A nanobody against a Vagococcus DUF2187 domain-containing protein

We began with a nanobody that lay against a strand of its target, a DUF2187 domain-containing protein from Vagococcus, and reached the neighboring helix and loops. Every structure and every effect on binding described here was computed, and none was measured.

The starting nanobody was: QVQLVESGGGLVQAGDSLRLSCAASGRTSGLIATGWFRQALGKEREFVAVIDSRSGSTYYTDSVKGRFTISRDNAKNTVYLQMNSLKPEDTAVYYCARSTVAAGDHYYDPEIYNYWGQGTQVTVSS

The target, possibly a single domain of the full protein, was: MIGVNKDNVELGEKYNCKTSLLEREFSGTIIAKYENTCIVELLSCAFEDSQKALEYNNRFVIGFNDLA

Folding the sequences together gives this model.
């Protein structure tokens, strides 16, 4: 099984994302890609995370291992 | 749209203290994290400390833990780095950087920071 990594992550593509900053996983799109991480713009999240996500500008630094 | 100005650097003796300031101006409402990085002559820029503006959480590189303290004054849009018990190996240009994205566990990566100051020199003589 080939996991998500820098070489197979594409800008504009949608992924399910994990972050310690939110209670649940969220869905977002890749807006920037770096060596070990990417910037994800949130598309949707659990209701209980919506206010926290807004406070973080709906943009998160996500490591490639936290994408699915 | 955001300007960052570092101040407080200088030449000091080993064991002295300095306080660096990072003042932000412009459209500062979207800033999430403030980090301090440093670069010694001939070396790569390295992470020093970060404070998250939402949670107040702080993180430090191991070599400065217990000696450096990062703090903020929201009324002045200013973040401080209190540097105590300075050592010659702390000699570097210190840069502040700010981000508009939530870094989580990735605070050490300079690529996630959107705005950078010009740097302030800290020189610690033995």
């Amino acid at each position: 099984m080939i996991g998500v990594n820098k070489d197979n992550v594409e800008l504009g593509e949608k992924y399910n994302c994990k972050t310690s900053l939110l209670e649940r996983e969220f869905s977002g799109t890749i807006i920037a890609k770096y060596e070990n991480t990417c910037i994800v713009e949130l598309l949707s999240c659990a209701f209980e995370d919506s206010q926290k996500a807004l406070e973080y500008n709906n943009r998160f630094v996500i490591g490639f291992n936290d994408l699915a | 749209q955001v300007q960052l100005v570092e101040s407080g650097g200088g030449l000091v003796q080993a064991g002295d203290s300095l306080r660096l300031s990072c003042a932000a101006s412009g459209r500062t409402s979207g800033l999430i994290a403030t980090g301090w990085f440093r670069q010694a002559l001939g070396k790569e820029r390295e992470f020093v400390a970060v404070i998250d503006s939402r949670s107040g959480s702080t993180y430090y590189t191991d070599s400065v833990k217990g000696r450096f303290t990062i703090s903020r004054d929201n009324a002045k849009n200013t973040v401080y780095l209190q540097m105590n018990s300075l050592k010659p190996e702390d000699t570097a240009v210190y840069y502040c950087a700010r981000s508009t994205v939530a870094a989580g566990d990735h605070y050490y990566d300079p690529e996630i920071y959107n705005y950078w100051g010009q740097g302030t020199q800290v020189t610690v003589s033995s």

Numbering runs sequentially along each chain, without an antibody scheme. The third binding loop, CDR3, supplied most of the interface. Its A102 formed backbone-to-backbone hydrogen bonds with target R59 and V61, while the binder's V101, H106 and I112 gathered around that same valine and its E111 rested on target Y34. From CDR1 and CDR2, I32 and R54 met Y56 on the target's helix, and the backbones of binder G30 and T100 hydrogen-bonded to target N57. Each variant was made from the current lead and compared with it.

Variant G104V, in CDR3, was predicted to be affinity-preserving. The glycine had only grazed target L21, and a valine might have offered that leucine more hydrophobic surface. However, the variant could not be placed reliably on the target, so the tie was doubtful and the starting design stayed.

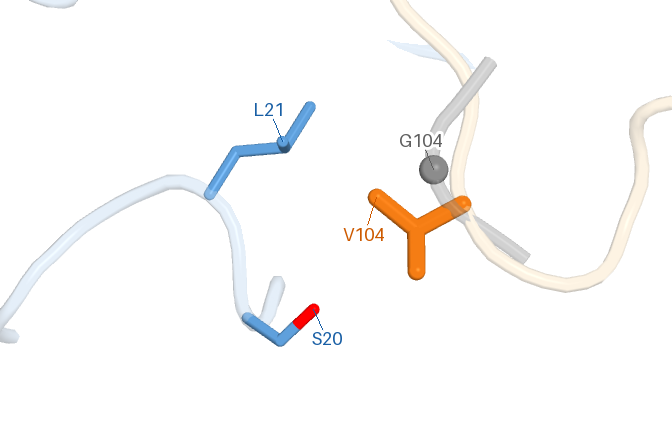
G104V is shown near target S20 and L21, with the old side chain in gray, the new one in orange and target residues in blue. These views use one predicted model apiece and draw its polar contacts as dashes; the text follows the consensus of the predictions, so the two can differ.

Binding-wise, the R54Y variant was essentially unchanged in the prediction. This CDR2 arginine had hydrogen-bonded to the backbone of target E55 and leaned against Y56. The tyrosine's position was too uncertain to tell what replaced those contacts, and the edit was not kept.

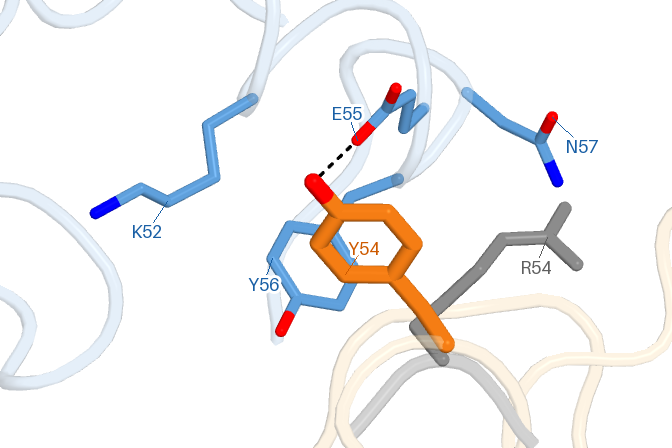
R54Y is shown beside target K52, E55, Y56 and N57.

With V101E and H106L together in CDR3, the nanobody was a stronger predicted binder. The leucine gave up the histidine's contact with target T37 and its hydrogen bond to the G63 backbone, and settled against V61 and I62. The glutamate kept only target I39 of the valine's three partners. Binder A103 also reached target V61, while T100 lost its bond to target N57. Leucine plausibly suited those greasy neighbors, though neither edit was tested alone. The pair became the current lead.

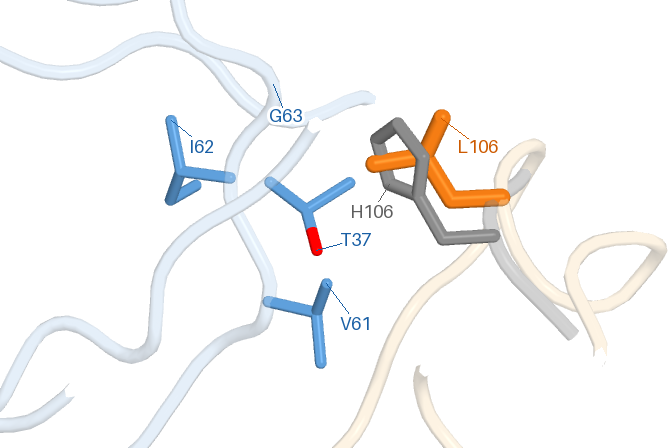
H106L is shown among target T37, V61, I62 and G63.

Variant D52E with A103P was predicted to be strongly affinity-lowering. In the current lead, D52 of CDR2 touched and hydrogen-bonded to target Y56, and A103 lay against target V61. No dependable complex emerged after the edits. A longer acid could have overshot the tyrosine, or proline could have strained the loop, and we dropped both.

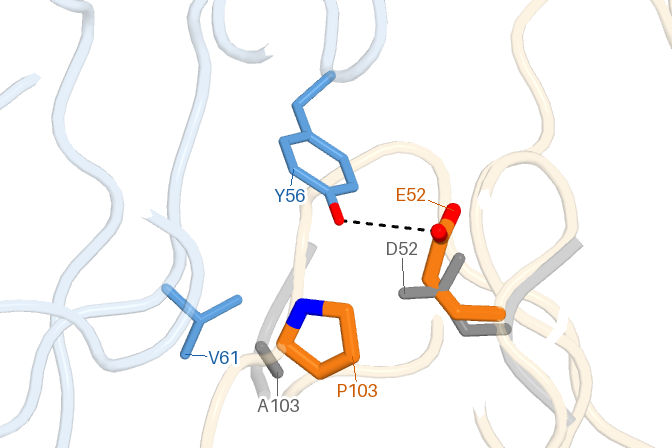
D52E and A103P are shown with target Y56 and V61.

Predicted binding was about unchanged when R54Y was paired with the CDR3 edit D109L. The tyrosine still lay against target E55 and Y56 but lacked the arginine's hydrogen bond. The leucine, like the aspartate, merely brushed target N36 and T37. Binder E111 traded a bond to the target's E35 backbone for bonds to N36 and T37. With no net benefit, the current lead stood.

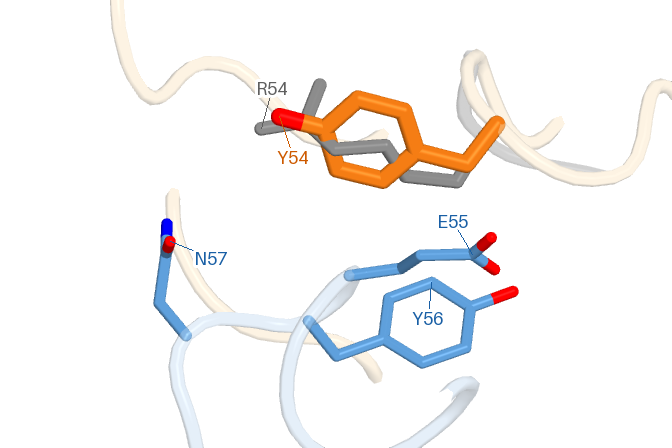
R54Y is shown against target E55, Y56 and N57.

Compared with the current lead, A103M with I112M was a much weaker predicted binder. Both original CDR3 side chains had touched target V61, and with two methionines there was no trustworthy pose. Long, flexible side chains may have crowded that small patch, though either edit could have been responsible. Neither was retained.

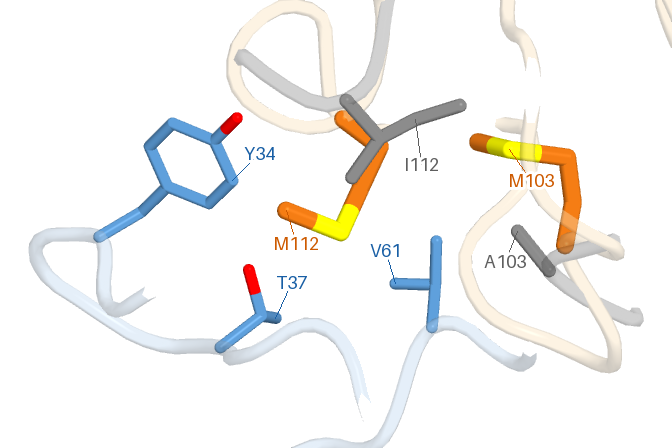
I112M and A103M are shown near target Y34, T37 and V61.

Variant E101Y was predicted to be strongly affinity-enhancing. Where the glutamate had reached only target I39, the tyrosine spread across I39, R59 and V61, and binder D109 gained a hydrogen bond to target T37. An aromatic ring can cover branched hydrophobic residues and lie along an arginine, which probably suited this surface better than a carboxylate did. This became the current lead.

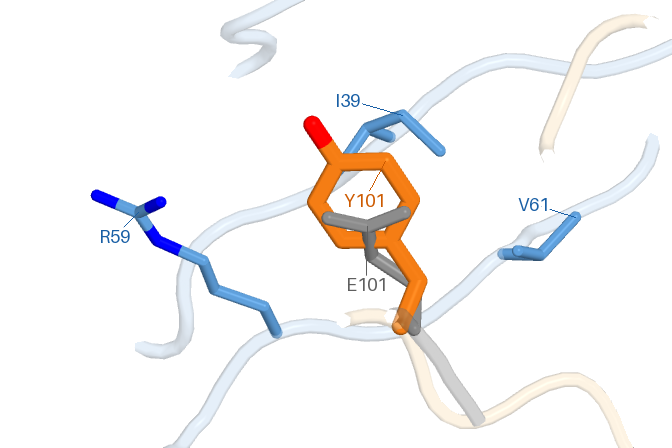
E101Y is shown over target I39, R59 and V61.

Binding-wise, the E111R variant was severely impaired in the calculation. The CDR3 glutamate had rested against target Y34 and hydrogen-bonded to the backbone of E35, whereas the arginine variant had no reliable placement. This target loop seemed to favor a hydrogen-bond acceptor, a role arginine's side chain cannot fill. We kept E111.

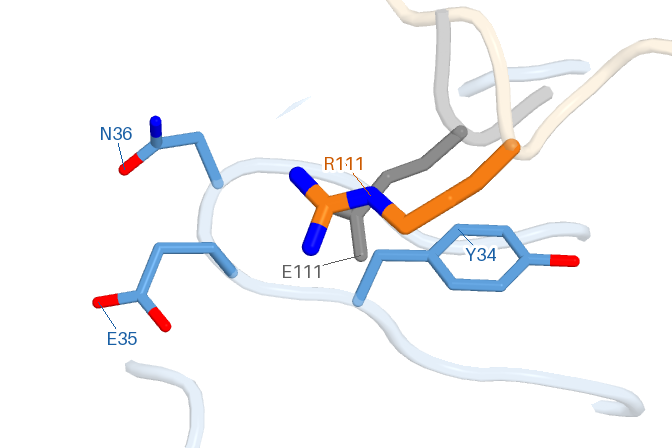
E111R is shown next to target Y34, E35 and N36.

The combination of L106V and I112L was expected to bind far more weakly than the current lead. L106 had covered target V61 and I62, and I112 had touched target Y34 and V61. Both edits preserved hydrophobic character, yet the pose became uncertain. Length or branching therefore seemed to matter at one or both sites, and the pair was discarded.

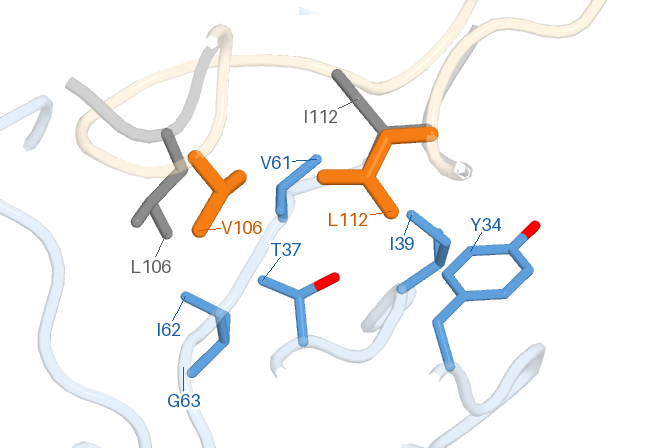
L106V and I112L are laid onto the earlier design's pose, near target Y34, T37, V61 and I62.

Variant I32V, in CDR1, came out as affinity-enhancing in the prediction. The valine was one carbon smaller and still touched target Y56. Around it, binder D52 regained its contact and hydrogen bond with Y56, which had lapsed, and R54 leaned on target E55. Trimming the side chain may have let CDR2 sit closer to the helix. We carried V32 forward.

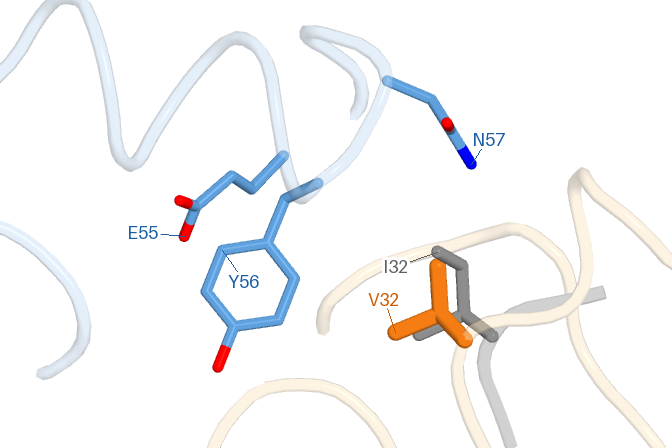
I32V is shown beside target E55, Y56 and N57.

Modelled binding was badly impaired by Y101F with A102P. Y101 had lain over target I39 and R59, while A102 touched target Y56 and F60 and paired its backbone with R59 and V61. No credible pose remained. Proline lacks the backbone NH needed for such pairing, making it the likelier culprit, although the loss of the tyrosine hydroxyl was not tested separately. Both edits were dropped.

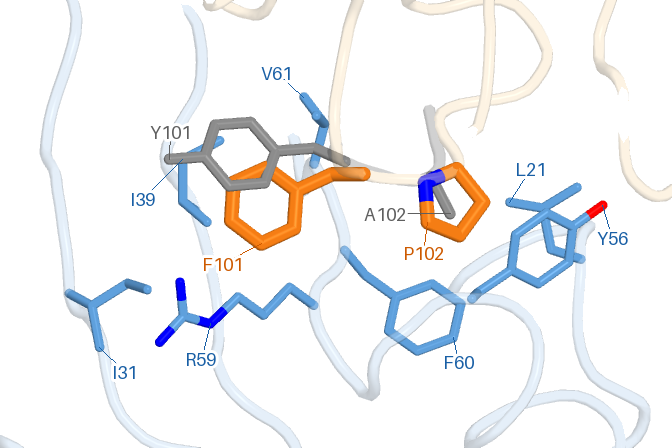
A102P and Y101F are laid onto the earlier design's pose, near target I39, Y56, R59, F60 and V61.

As a variant of the current lead, G30R with D109Y was a stronger predicted binder. In CDR1, the arginine kept the backbone bond to target N57 and added contact with that residue, despite bringing a positive charge near target R59. The tyrosine exchanged the aspartate's hydrogen bond to target T37 for contact with both N36 and T37. Binder E111 moved its bonding from target E35 to N36, and I112 left target Y34. Added surface at either edge could explain the gain, and both edits entered the current lead.

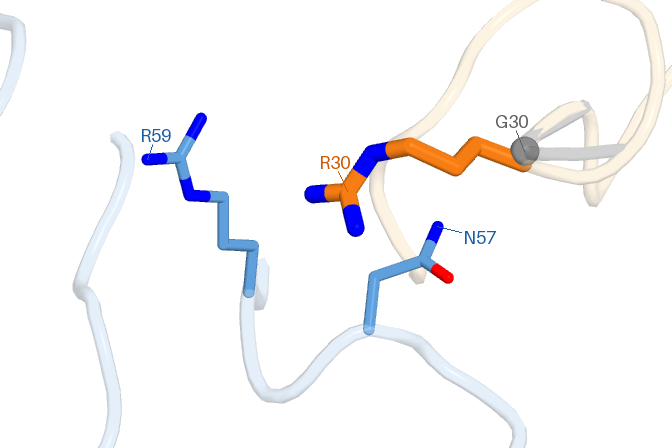
G30R is shown with target N57 and R59.

Variant A102Y with G104F was predicted to lower affinity sharply. The alanine had fitted against target Y56 and F60 at the center of the backbone pairing, and the glycine had just skimmed target L21. With two rings added, the complex could not be modelled with confidence. This stretch of CDR3 probably had too little room for them, and we kept the small residues.

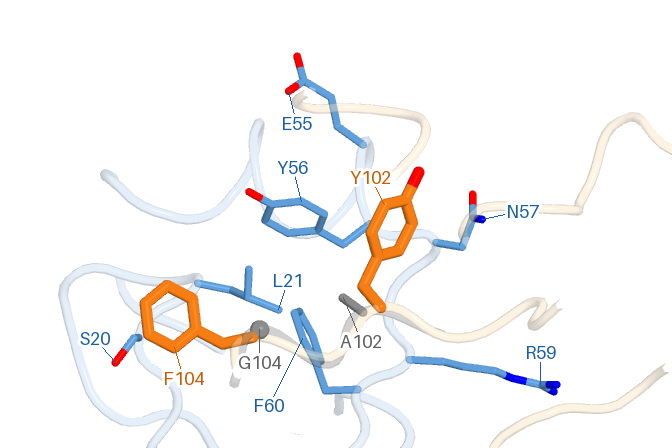
A102Y and G104F are shown near target S20, L21, Y56, R59 and F60.

Binding-wise, the R54V variant was improved in the prediction. Valine lost the arginine's hydrogen bond but still nestled against target E55 and Y56. In CDR3, D105 gained a hydrogen bond to target S20, E111 and I112 met target T37, and Y101 and A103 drew away from target V61. Since tyrosine had brought no gain at position 54, a compact nonpolar shape may have been what helped. V54 joined the current lead.

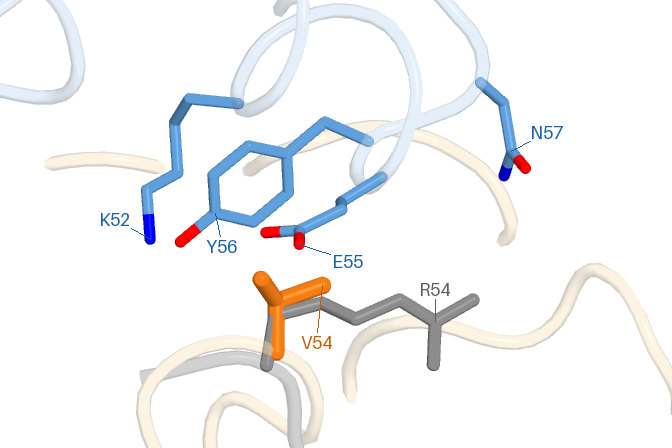
R54V is shown beside target K52, E55, Y56 and N57.

Y101W was expected to bind about as well as the current lead. Tryptophan kept the tyrosine's contacts with target I39 and R59 and extended to Y34. The site apparently accepted either ring without rewarding the extra reach, so Y101 stayed.

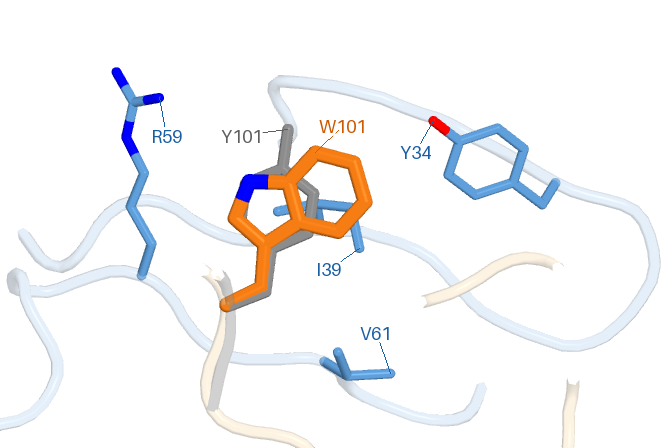
Y101W is shown among target Y34, I39, R59 and V61.

Variant R30H with L106Y was computed to be affinity-preserving. Histidine removed the like-charge pairing with target R59 and added a hydrogen bond to N57. Tyrosine retained the leucine's contacts with target T37, V61 and I62, and added hydrogen bonds to D66 and the G63 backbone. Meanwhile, binder E111 and I112 no longer pressed against target T37. Those losses, or the cost of taking polar groups out of water, may have offset the new bonds. The current lead remained.

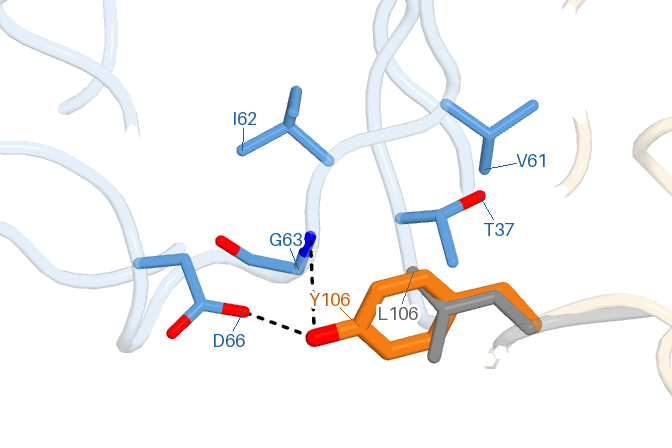
L106Y is shown with target T37, V61, I62, G63 and D66.

Predicted binding was impaired in the V54S variant. Serine hydrogen-bonded to target E55 and still touched Y56, but it gave up the valine's close fit against E55, and binder D105 lost its bond to target S20. As with arginine, a hydrogen bond here seemed to be worth less than compact nonpolar contact. We retained the valine.

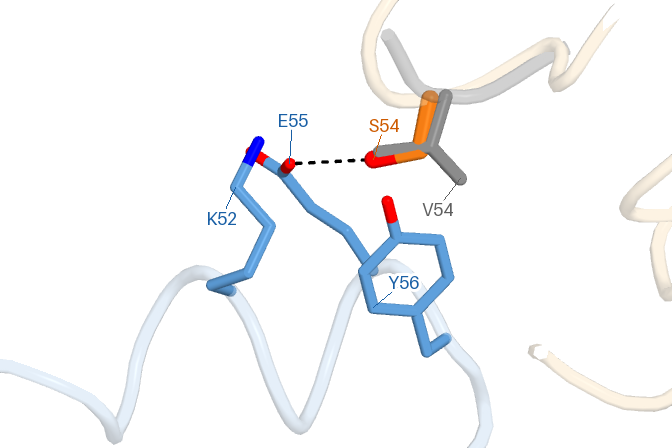
V54S is shown near target K52, E55 and Y56.

Relative to the current lead, D52Y was a far weaker predicted binder. The aspartate had both touched and hydrogen-bonded to target Y56. The tyrosine found no consistent partner on the target, and binder V54 lost hold of Y56 as well. This single edit suggested that a short acceptor helped organize CDR2 around the target's ring, so D52 stayed.

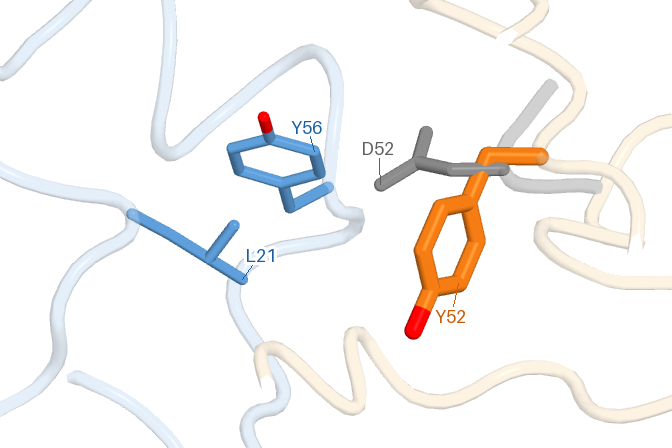
D52Y is shown with target L21 and Y56.

Variant L106V with Y109D was predicted to be affinity-lowering. The shorter valine kept target T37 and V61 but no longer reached I62. The aspartate only grazed target T37, where the tyrosine had covered both N36 and T37, and binder E111 lost all its interactions with target N36. Either retreat could have accounted for the decline, and neither edit was kept.

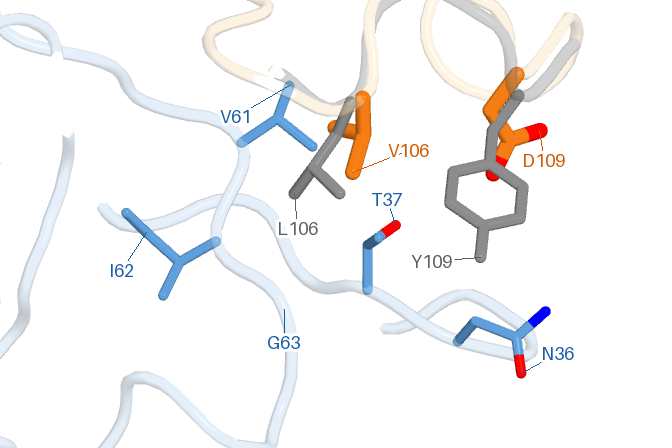
L106V and Y109D are shown near target N36, T37, V61, I62 and G63.

The best design overall was thus the one completed by R54V, carrying G30R, I32V, R54V, V101Y, H106L and D109Y relative to the start. It had a confidently modelled interface and was predicted to bind far better than the starting nanobody.

Its sequence was: QVQLVESGGGLVQAGDSLRLSCAASGRTSRLVATGWFRQALGKEREFVAVIDSVSGSTYYTDSVKGRFTISRDNAKNTVYLQMNSLKPEDTAVYYCARSTYAAGDLYYYPEIYNYWGQGTQVTVSS

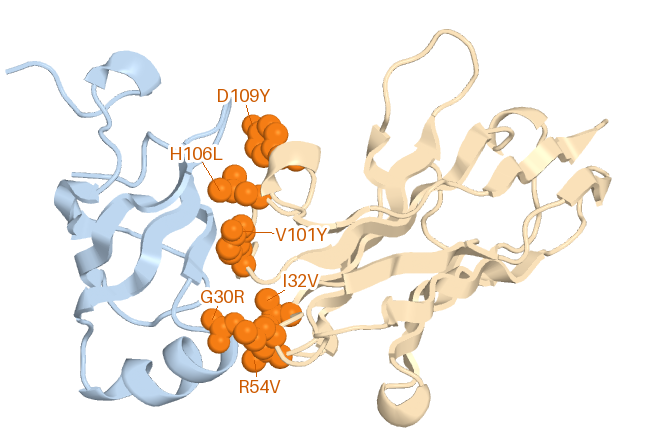
The final complex is shown with the target in pale blue, the binder in pale orange and the side chains that differ from the start as orange spheres.

So what did this target want? Along its strand, the predictions favored a small binder residue at 102, with a backbone free to pair with target R59 and V61. Beside it they favored an aromatic at 101, either tyrosine or tryptophan, over target I39 and R59. Binder position 106 did well with a side chain long enough to reach target I62, such as leucine, and I112 completed the cover over target V61.

Around target Y56, the predictions favored compact side chains on the binder: valines at 32 and 54, and an aspartate at 52 to supply the hydrogen bond. At the target loop from Y34 to T37, they favored keeping the binder's E111 as an acceptor. Y109 beside it and R30 against target N57 belonged to the favored design too, although their separate contributions were never established.

The clearest things to avoid, on these predictions, were arginine at binder position 111, tyrosine at 52 and, less severely, serine at 54. Proline or bulky residues within 102 to 104, valine at 106 and replacements for I112 also featured in poorer variants, but always alongside another edit. Extra hydrogen bonds alone did not guarantee a better predicted binder, and the gains that could be traced to single edits appeared to come from matching the shape of the target's surface.